Researcher: How does an antibody grip a patch where an exposed leucine sits among charged side chains and polar loop backbone? The target is an archaeal haemin-degrading HemS/ChuX domain-containing protein.

Target sequence: MLFDLLSDIVKIDDVLLIIKNNVAVSETRSNSLSIRQKEKWITIGDNDGPSHMHINSELITHAEFVEEQKPDLISFSIRFYDQNQERVIGAFFTKMYDLNNHLVVGRKKIYDDLNQKYGSKIKF

Starting antibody Fv: VH: QITLKESGPTLVKPTQTLTLTCTFSGFSLSTSGVTVSWIRQPPGKALEWLALISQNDKKFNNPSLKSRLTVTKDTSKNQVVLTMTNMDPVDTATYYCARVVYGNALDYWGQGTLVTVSS VL: DIQMTQSPSSLSTSVGDRVTITCRASQGISNQLAWYQQKPGKAPKLLIYETTKLQSGVASRFSGSGSGTDFTFTISSLQPEDVATYFCQQGGEYTLTFGQGTKLEIK

The predicted pose of the binder on its target:
Amino acid sequence: MLFDLLSDIVKIDDVLLIIKNNVAVSETRSNSLSIRQKEKWITIGDNDGPSHMHINSELITHAEFVEEQKPDLISFSIRFYDQNQERVIGAFFTKMYDLNNHLVVGRKKIYDDLNQKYGSKIKF
Amino acid sequence: QITLKESGPTLVKPTQTLTLTCTFSGFSLSTSGVTVSWIRQPPGKALEWLALISQNDKKFNNPSLKSRLTVTKDTSKNQVVLTMTNMDPVDTATYYCARVVYGNALDYWGQGTLVTVSS
Amino acid sequence: DIQMTQSPSSLSTSVGDRVTITCRASQGISNQLAWYQQKPGKAPKLLIYETTKLQSGVASRFSGSGSGTDFTFTISSLQPEDVATYFCQQGGEYTLTFGQGTKLEIK
Repeated sequence: MLFDLLSDIVKIDDVLLIIKNNVAVSETRSNSLSIRQKEKWITIGDNDGPSHMHINSELITHAEFVEEQKPDLISFSIRFYDQNQERVIGAFFTKMYDLNNHLVVGRKKIYDDLNQKYGSKIKF
Repeated sequence: QITLKESGPTLVKPTQTLTLTCTFSGFSLSTSGVTVSWIRQPPGKALEWLALISQNDKKFNNPSLKSRLTVTKDTSKNQVVLTMTNMDPVDTATYYCARVVYGNALDYWGQGTLVTVSS
Repeated sequence: DIQMTQSPSSLSTSVGDRVTITCRASQGISNQLAWYQQKPGKAPKLLIYETTKLQSGVASRFSGSGSGTDFTFTISSLQPEDVATYFCQQGGEYTLTFGQGTKLEIK
């Protein structure tokens, strides 16, 4: 279930995969990224490519779909948490709005269809 | 009735800078946000997008022409202005301005102005 | 940027025939696809936006369909006044791109 969700996310262009700690934020755009799993390790991106990440699937306990109202727009994300309820990975959808700040119906449908497939709150 | 009209020189020499003006009628830039795009079409060829300025004054240029293009807005004159530097005979085309709408489509187009670049 | 591949490049059919033109995007564009008609010496006219939505004042014989990267424009019954060049355009990025066009002629 975690691998299937991450695989579906990585297939969607223009999603920012965000890993954040107290010192740094790393943002990786989903476009043209591969995904594979060997045992507990999920790898996004090619090992010999410009960037990649290794995810310990045993340490992600749940995920949720989040629509967060911001001053100018609604942010659409899928957030992944560890056993300490800390967000360890965020998948943030970009290009949800056109040049006139109208919500792009076709892109919202991609987010909503994924939300329907997995539910808004997922336990692994 | 919303209309757009392109104006500027119809003949330009190589290396000169082209300045084209798009003037709106039936709609006010000073009271309403609008996103405006510039497009060109060489005679008998496909449409090529050039640049746009969003209702929030964000600017986007065709990457292949990026350094040559400047787009600005003059709300007091109800105008959007395109500047294109270092003109070459391959830049001979009809130049259009158009309004950007839902899904970033182009609903109202100017009639176009043919710009010929020759010595 | 997003490349648009349009086919066929030209098409010759008879009045009353069904016409089909396709566009393929190099990546997903979230149904932000538009279709234009251009007659000689005139500016393009918007026919379809957001893949399926008919622009006001456009005849109902024109339609659009598709999703993801594959899009189709259809004229259900070709009329003499439909002789034109047709273009697709993606709006999935803020740097817009057009297909190369399809010249439609009547036999």

Modeller: It has to cover the hydrocarbon while leaving the polar groups with partners. All structures and binding effects here are predictions, not measurements. Numbering runs sequentially along each chain rather than following an antibody scheme.

Researcher: Take the start as the reference, to be replaced by any better variant. Does heavy-chain Y102S outperform it at binding?

Modeller: No, it is predicted to underperform. The tyrosine in CDR-H3 rests against the target's H102. Serine yields no reliable pose, so losing that ring contact is a plausible but inferred cause.

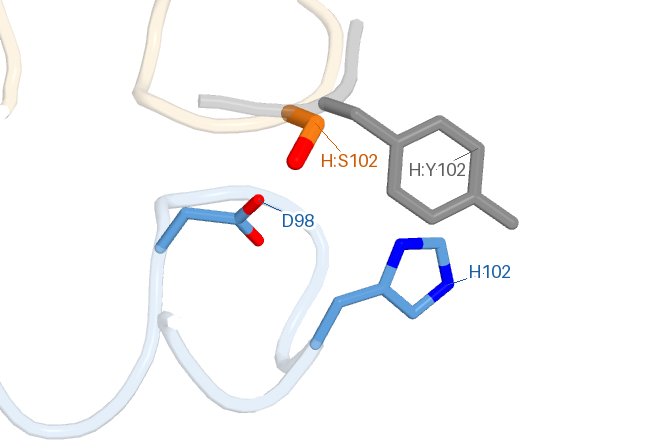
Heavy-chain Y102S, with the old side chain gray, the new one orange and target D98 and H102 blue. Dashes in these pictures mark polar contacts in a single prediction; only those that persist from model to model count as bonds in the text.

Researcher: What is the expected binding outcome of light-chain S30P?

Modeller: Likely impaired relative to the reference. This CDR-L1 serine lies against target G106 and R107. The variant's placement is uncertain, but proline removes a hydroxyl and restricts the backbone, either of which could spoil the fit.

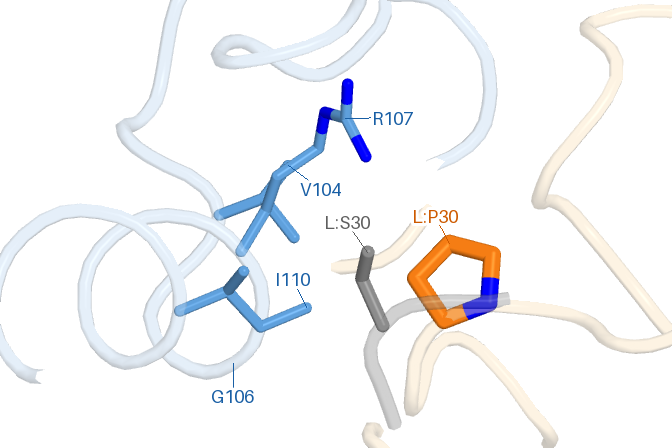
Light-chain S30P, with target V104, G106, R107 and I110.

Researcher: Verdict on heavy-chain L52W?

Modeller: Detrimental, as modelled. The CDR-H2 leucine makes a hydrophobic contact with target L99. Tryptophan may be too bulky for that space, though there is no dependable structure to confirm it.

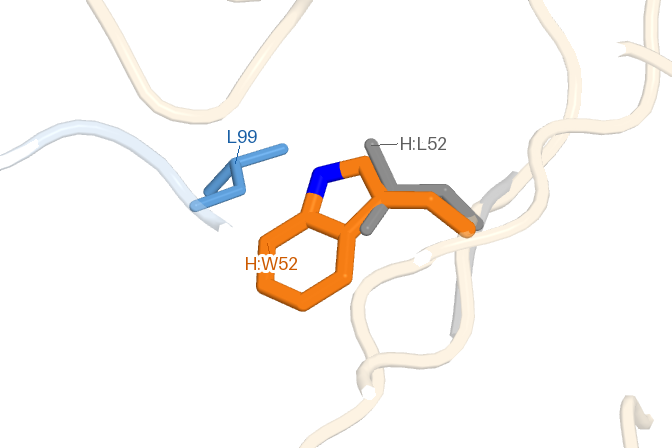
Heavy-chain L52W, with target L99.

Researcher: What does heavy-chain T35G do to the strength of the complex?

Modeller: It is predicted to weaken it. This CDR-H1 threonine touches target L99 and hydrogen-bonds to N100. Glycine has no side chain for either job, and the variant cannot be placed with confidence.

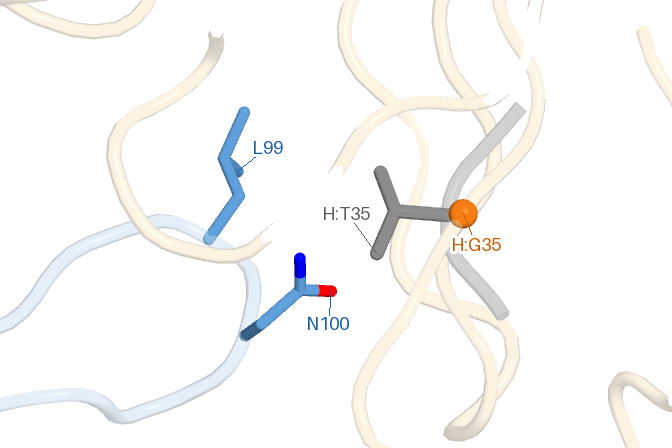
Heavy-chain T35G laid onto the reference pose, with target L99 and N100.

Researcher: Does light-chain G92Y weaken or strengthen association with the target?

Modeller: It greatly strengthens the predicted association and becomes the reference. The CDR-L3 glycine only grazes target K95, whereas tyrosine hydrogen-bonds to D14 and nestles against D14, K95 and R107. Nearby, light-chain Y94 loses its hydrogen bond to the target's Y97 backbone and its packing against D98. Filling the space among those charged side chains apparently outweighs these losses.

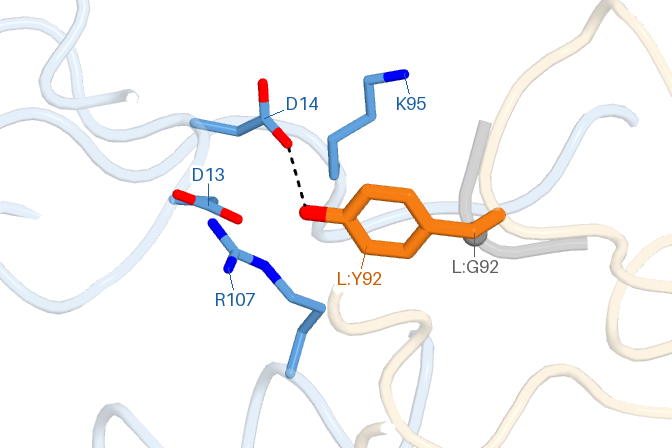
Light-chain G92Y, with target D13, D14, K95 and R107.

Researcher: With that tyrosine in place, does heavy-chain T35G outperform the reference?

Modeller: No, its computed binding is far worse, with no trustworthy pose. The new tyrosine seemingly cannot make up for removing the threonine's contacts with target L99 and N100.

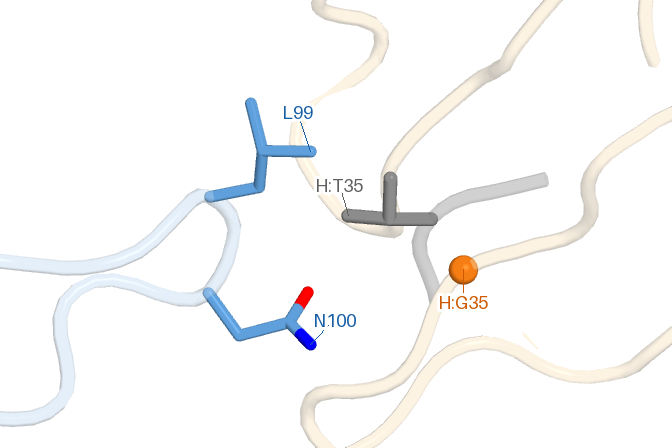
Heavy-chain T35G, with target L99 and N100.

Researcher: What is the expected outcome of light-chain Y92W?

Modeller: Likely much impaired. Tryptophan remains aromatic, but it is larger and lacks the hydroxyl suited to bonding with target D14. Its placement is unresolved, so shape, hydrogen bonding or both could be responsible.

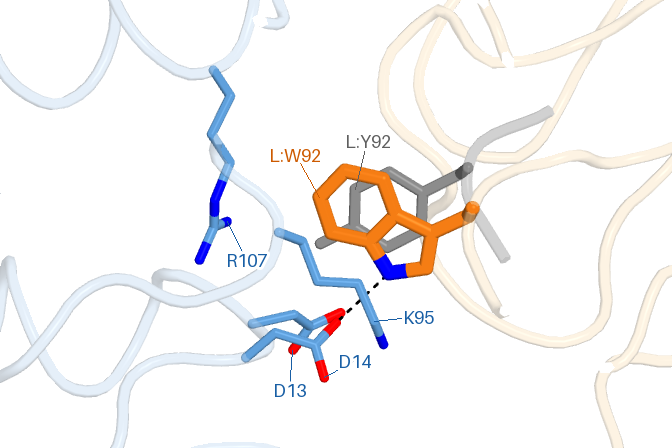
Light-chain Y92W, with target D13, D14, K95 and R107.

Researcher: Verdict on heavy-chain Q55S?

Modeller: Neutral in the predictions, so the reference keeps glutamine. That CDR-H2 residue leans on target N100 and hydrogen-bonds to its backbone, while serine just brushes L99 and N100. Perhaps the bond only repays the cost of ordering a flexible side chain and stripping away its water.

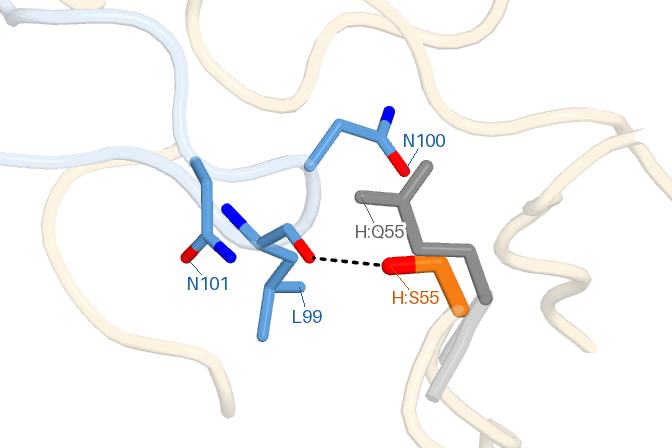
Heavy-chain Q55S, with target L99, N100 and N101.

Researcher: What does light-chain Y92E do to the strength of the complex?

Modeller: It is expected to weaken it sharply. No convincing pose emerges, but glutamate gives up the ring lying against target K95 and R107, and may bring negative charge too near D14.

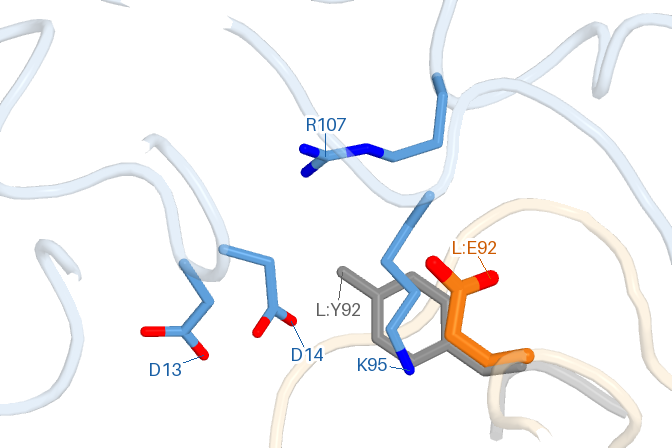
Light-chain Y92E laid onto the reference pose, with target D13, D14, K95 and R107.

Researcher: Does heavy-chain T35R weaken or strengthen the association?

Modeller: It weakens the modelled association severely. Compact threonine fits beside target L99 and N100, where a long, charged arginine is probably hard to accommodate. That is an inference, since the variant has no reliable structure.

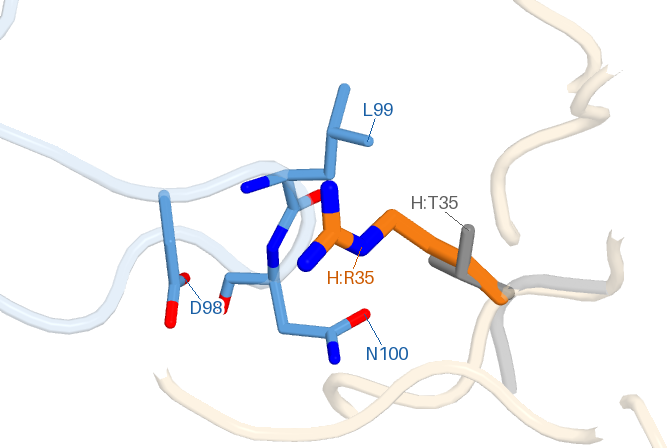
Heavy-chain T35R laid onto the reference pose, with target D98, L99 and N100.

Researcher: Does light-chain Y92R outperform the reference at binding?

Modeller: No, it is predicted to underperform by a wide margin. Arginine forms a salt bridge with target D14 and still touches K95, but it loses tyrosine's packing against D14 and R107 and puts positive charge near K95 and R107. Repulsion and poorer packing probably cost more than the salt bridge supplies.

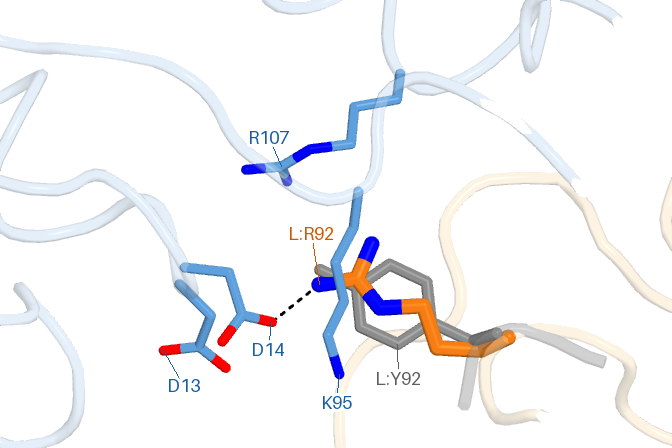
Light-chain Y92R, with target D13, D14, K95 and R107.

Researcher: What is the expected outcome of heavy-chain T35I?

Modeller: Likely improved, and it becomes the reference. Isoleucine keeps the contact with target L99 and gives up the hydrogen bond to N100. It branches like threonine but is nonpolar, so alongside the glycine and arginine results it suggests that well-fitted packing matters most here.

Elsewhere, light-chain Y94 regains its bond to the target's Y97 backbone, light-chain E50 comes near the like-charged target D98, and heavy-chain Q55 stops packing against target N100. These shifts may also affect the balance.

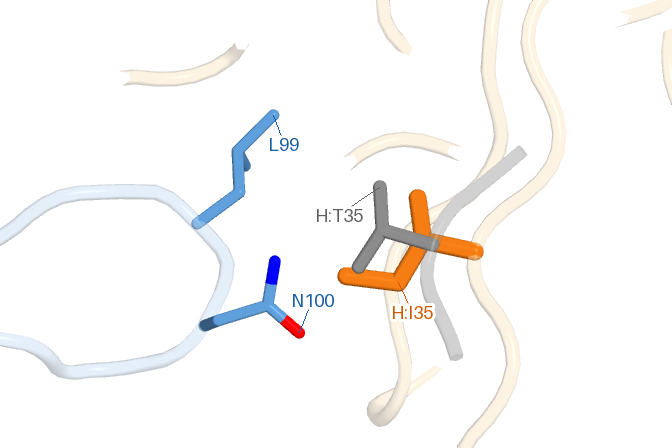
Heavy-chain T35I, with target L99 and N100.

Researcher: Verdict on heavy-chain V101Q?

Modeller: Beneficial, as computed, and it is carried into the reference. The CDR-H3 valine only skims target D98 and N100. Glutamine does the same and lightly reaches H102, which explains little. Light-chain N31 gains a hydrogen bond to the target's G106 backbone, so the benefit may be indirect.

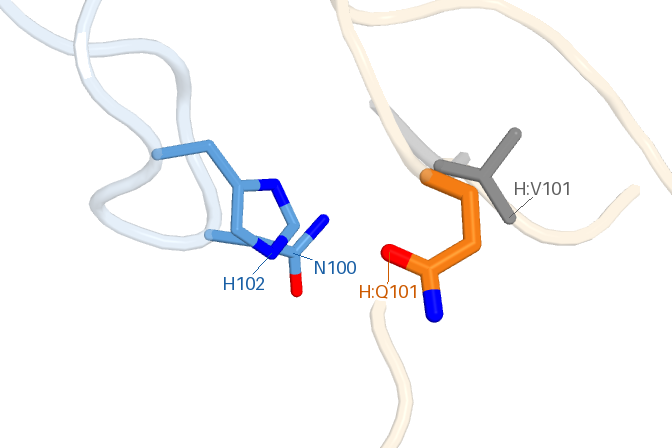
Heavy-chain V101Q, with target N100 and H102.

Researcher: On this reference, what does light-chain Y92E do to the strength of the complex?

Modeller: It again weakens the predicted complex greatly, leaving no credible pose. The heavy-chain changes apparently do not relieve the need for tyrosine against target D14, K95 and R107.

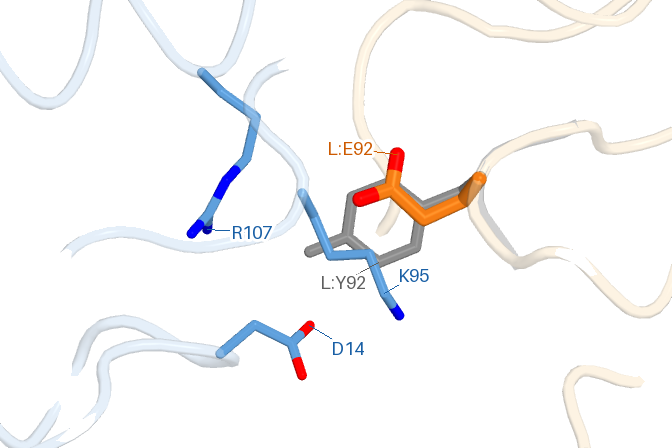
Light-chain Y92E laid onto the reference pose, with target D14, K95 and R107.

Researcher: Does light-chain S30G weaken or strengthen the association?

Modeller: It is predicted to weaken it a great deal. In this reference, serine hydrogen-bonds to the backbone of target R107, whereas glycine makes only a glancing contact with G106. The lost bond, and perhaps a looser CDR-L1, could account for the drop.

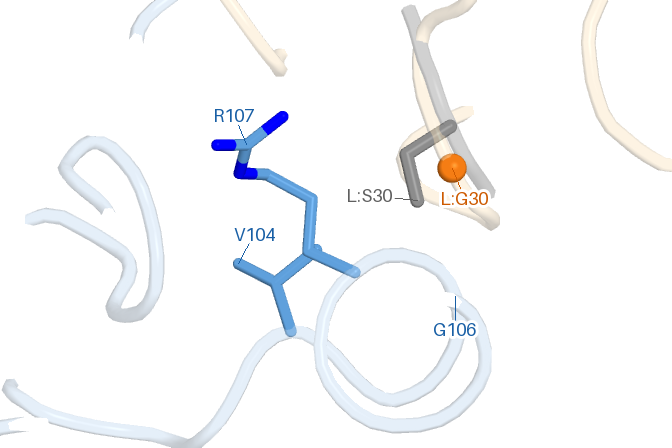
Light-chain S30G, with target V104, G106 and R107.

Researcher: Which design is best overall?

Modeller: The one carrying light-chain G92Y and heavy-chain T35I/V101Q. It is predicted to bind far better than the start, with a confidently modelled interface.

Final sequence: VH: QITLKESGPTLVKPTQTLTLTCTFSGFSLSTSGVIVSWIRQPPGKALEWLALISQNDKKFNNPSLKSRLTVTKDTSKNQVVLTMTNMDPVDTATYYCARVQYGNALDYWGQGTLVTVSS VL: DIQMTQSPSSLSTSVGDRVTITCRASQGISNQLAWYQQKPGKAPKLLIYETTKLQSGVASRFSGSGSGTDFTFTISSLQPEDVATYFCQQGYEYTLTFGQGTKLEIK

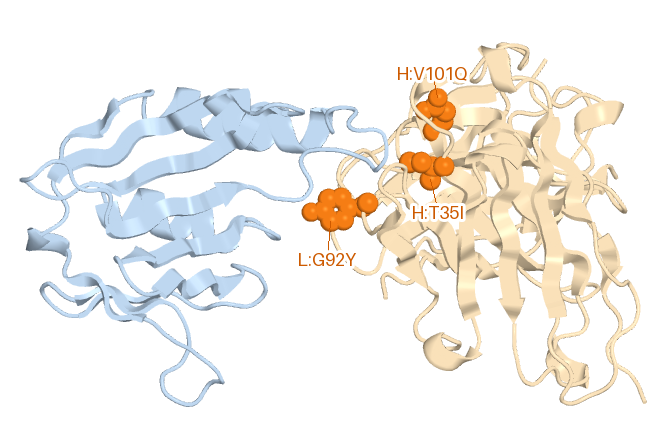
The whole final complex, with the target pale blue, the binder pale orange and side chains that differ from the start as orange spheres.

Researcher: What does this target want from a binder?

Modeller: The predictions favor tyrosine at light-chain 92, offering an uncharged ring and a hydrogen bond to the mixed charges of target D14, K95 and R107. Around target L99, they favor medium-sized aliphatic side chains: isoleucine at heavy-chain 35 and leucine at heavy-chain 52.

They also favor keeping heavy-chain Y102 against target H102 and light-chain S30 bonded to the target's R107 backbone. Glutamine is preferred to valine at heavy-chain 101, for unclear reasons, while heavy-chain 55 tolerates serine. Heavy-chain V100, G103 and N104 hydrogen-bond to the target loop from D98 to N100, though no variant tests them.

The changes to avoid, on these predictions, are glycine, tryptophan or either charge at light-chain 92, glycine or arginine at heavy-chain 35, tryptophan at heavy-chain 52, serine at heavy-chain 102, and proline or glycine at light-chain 30.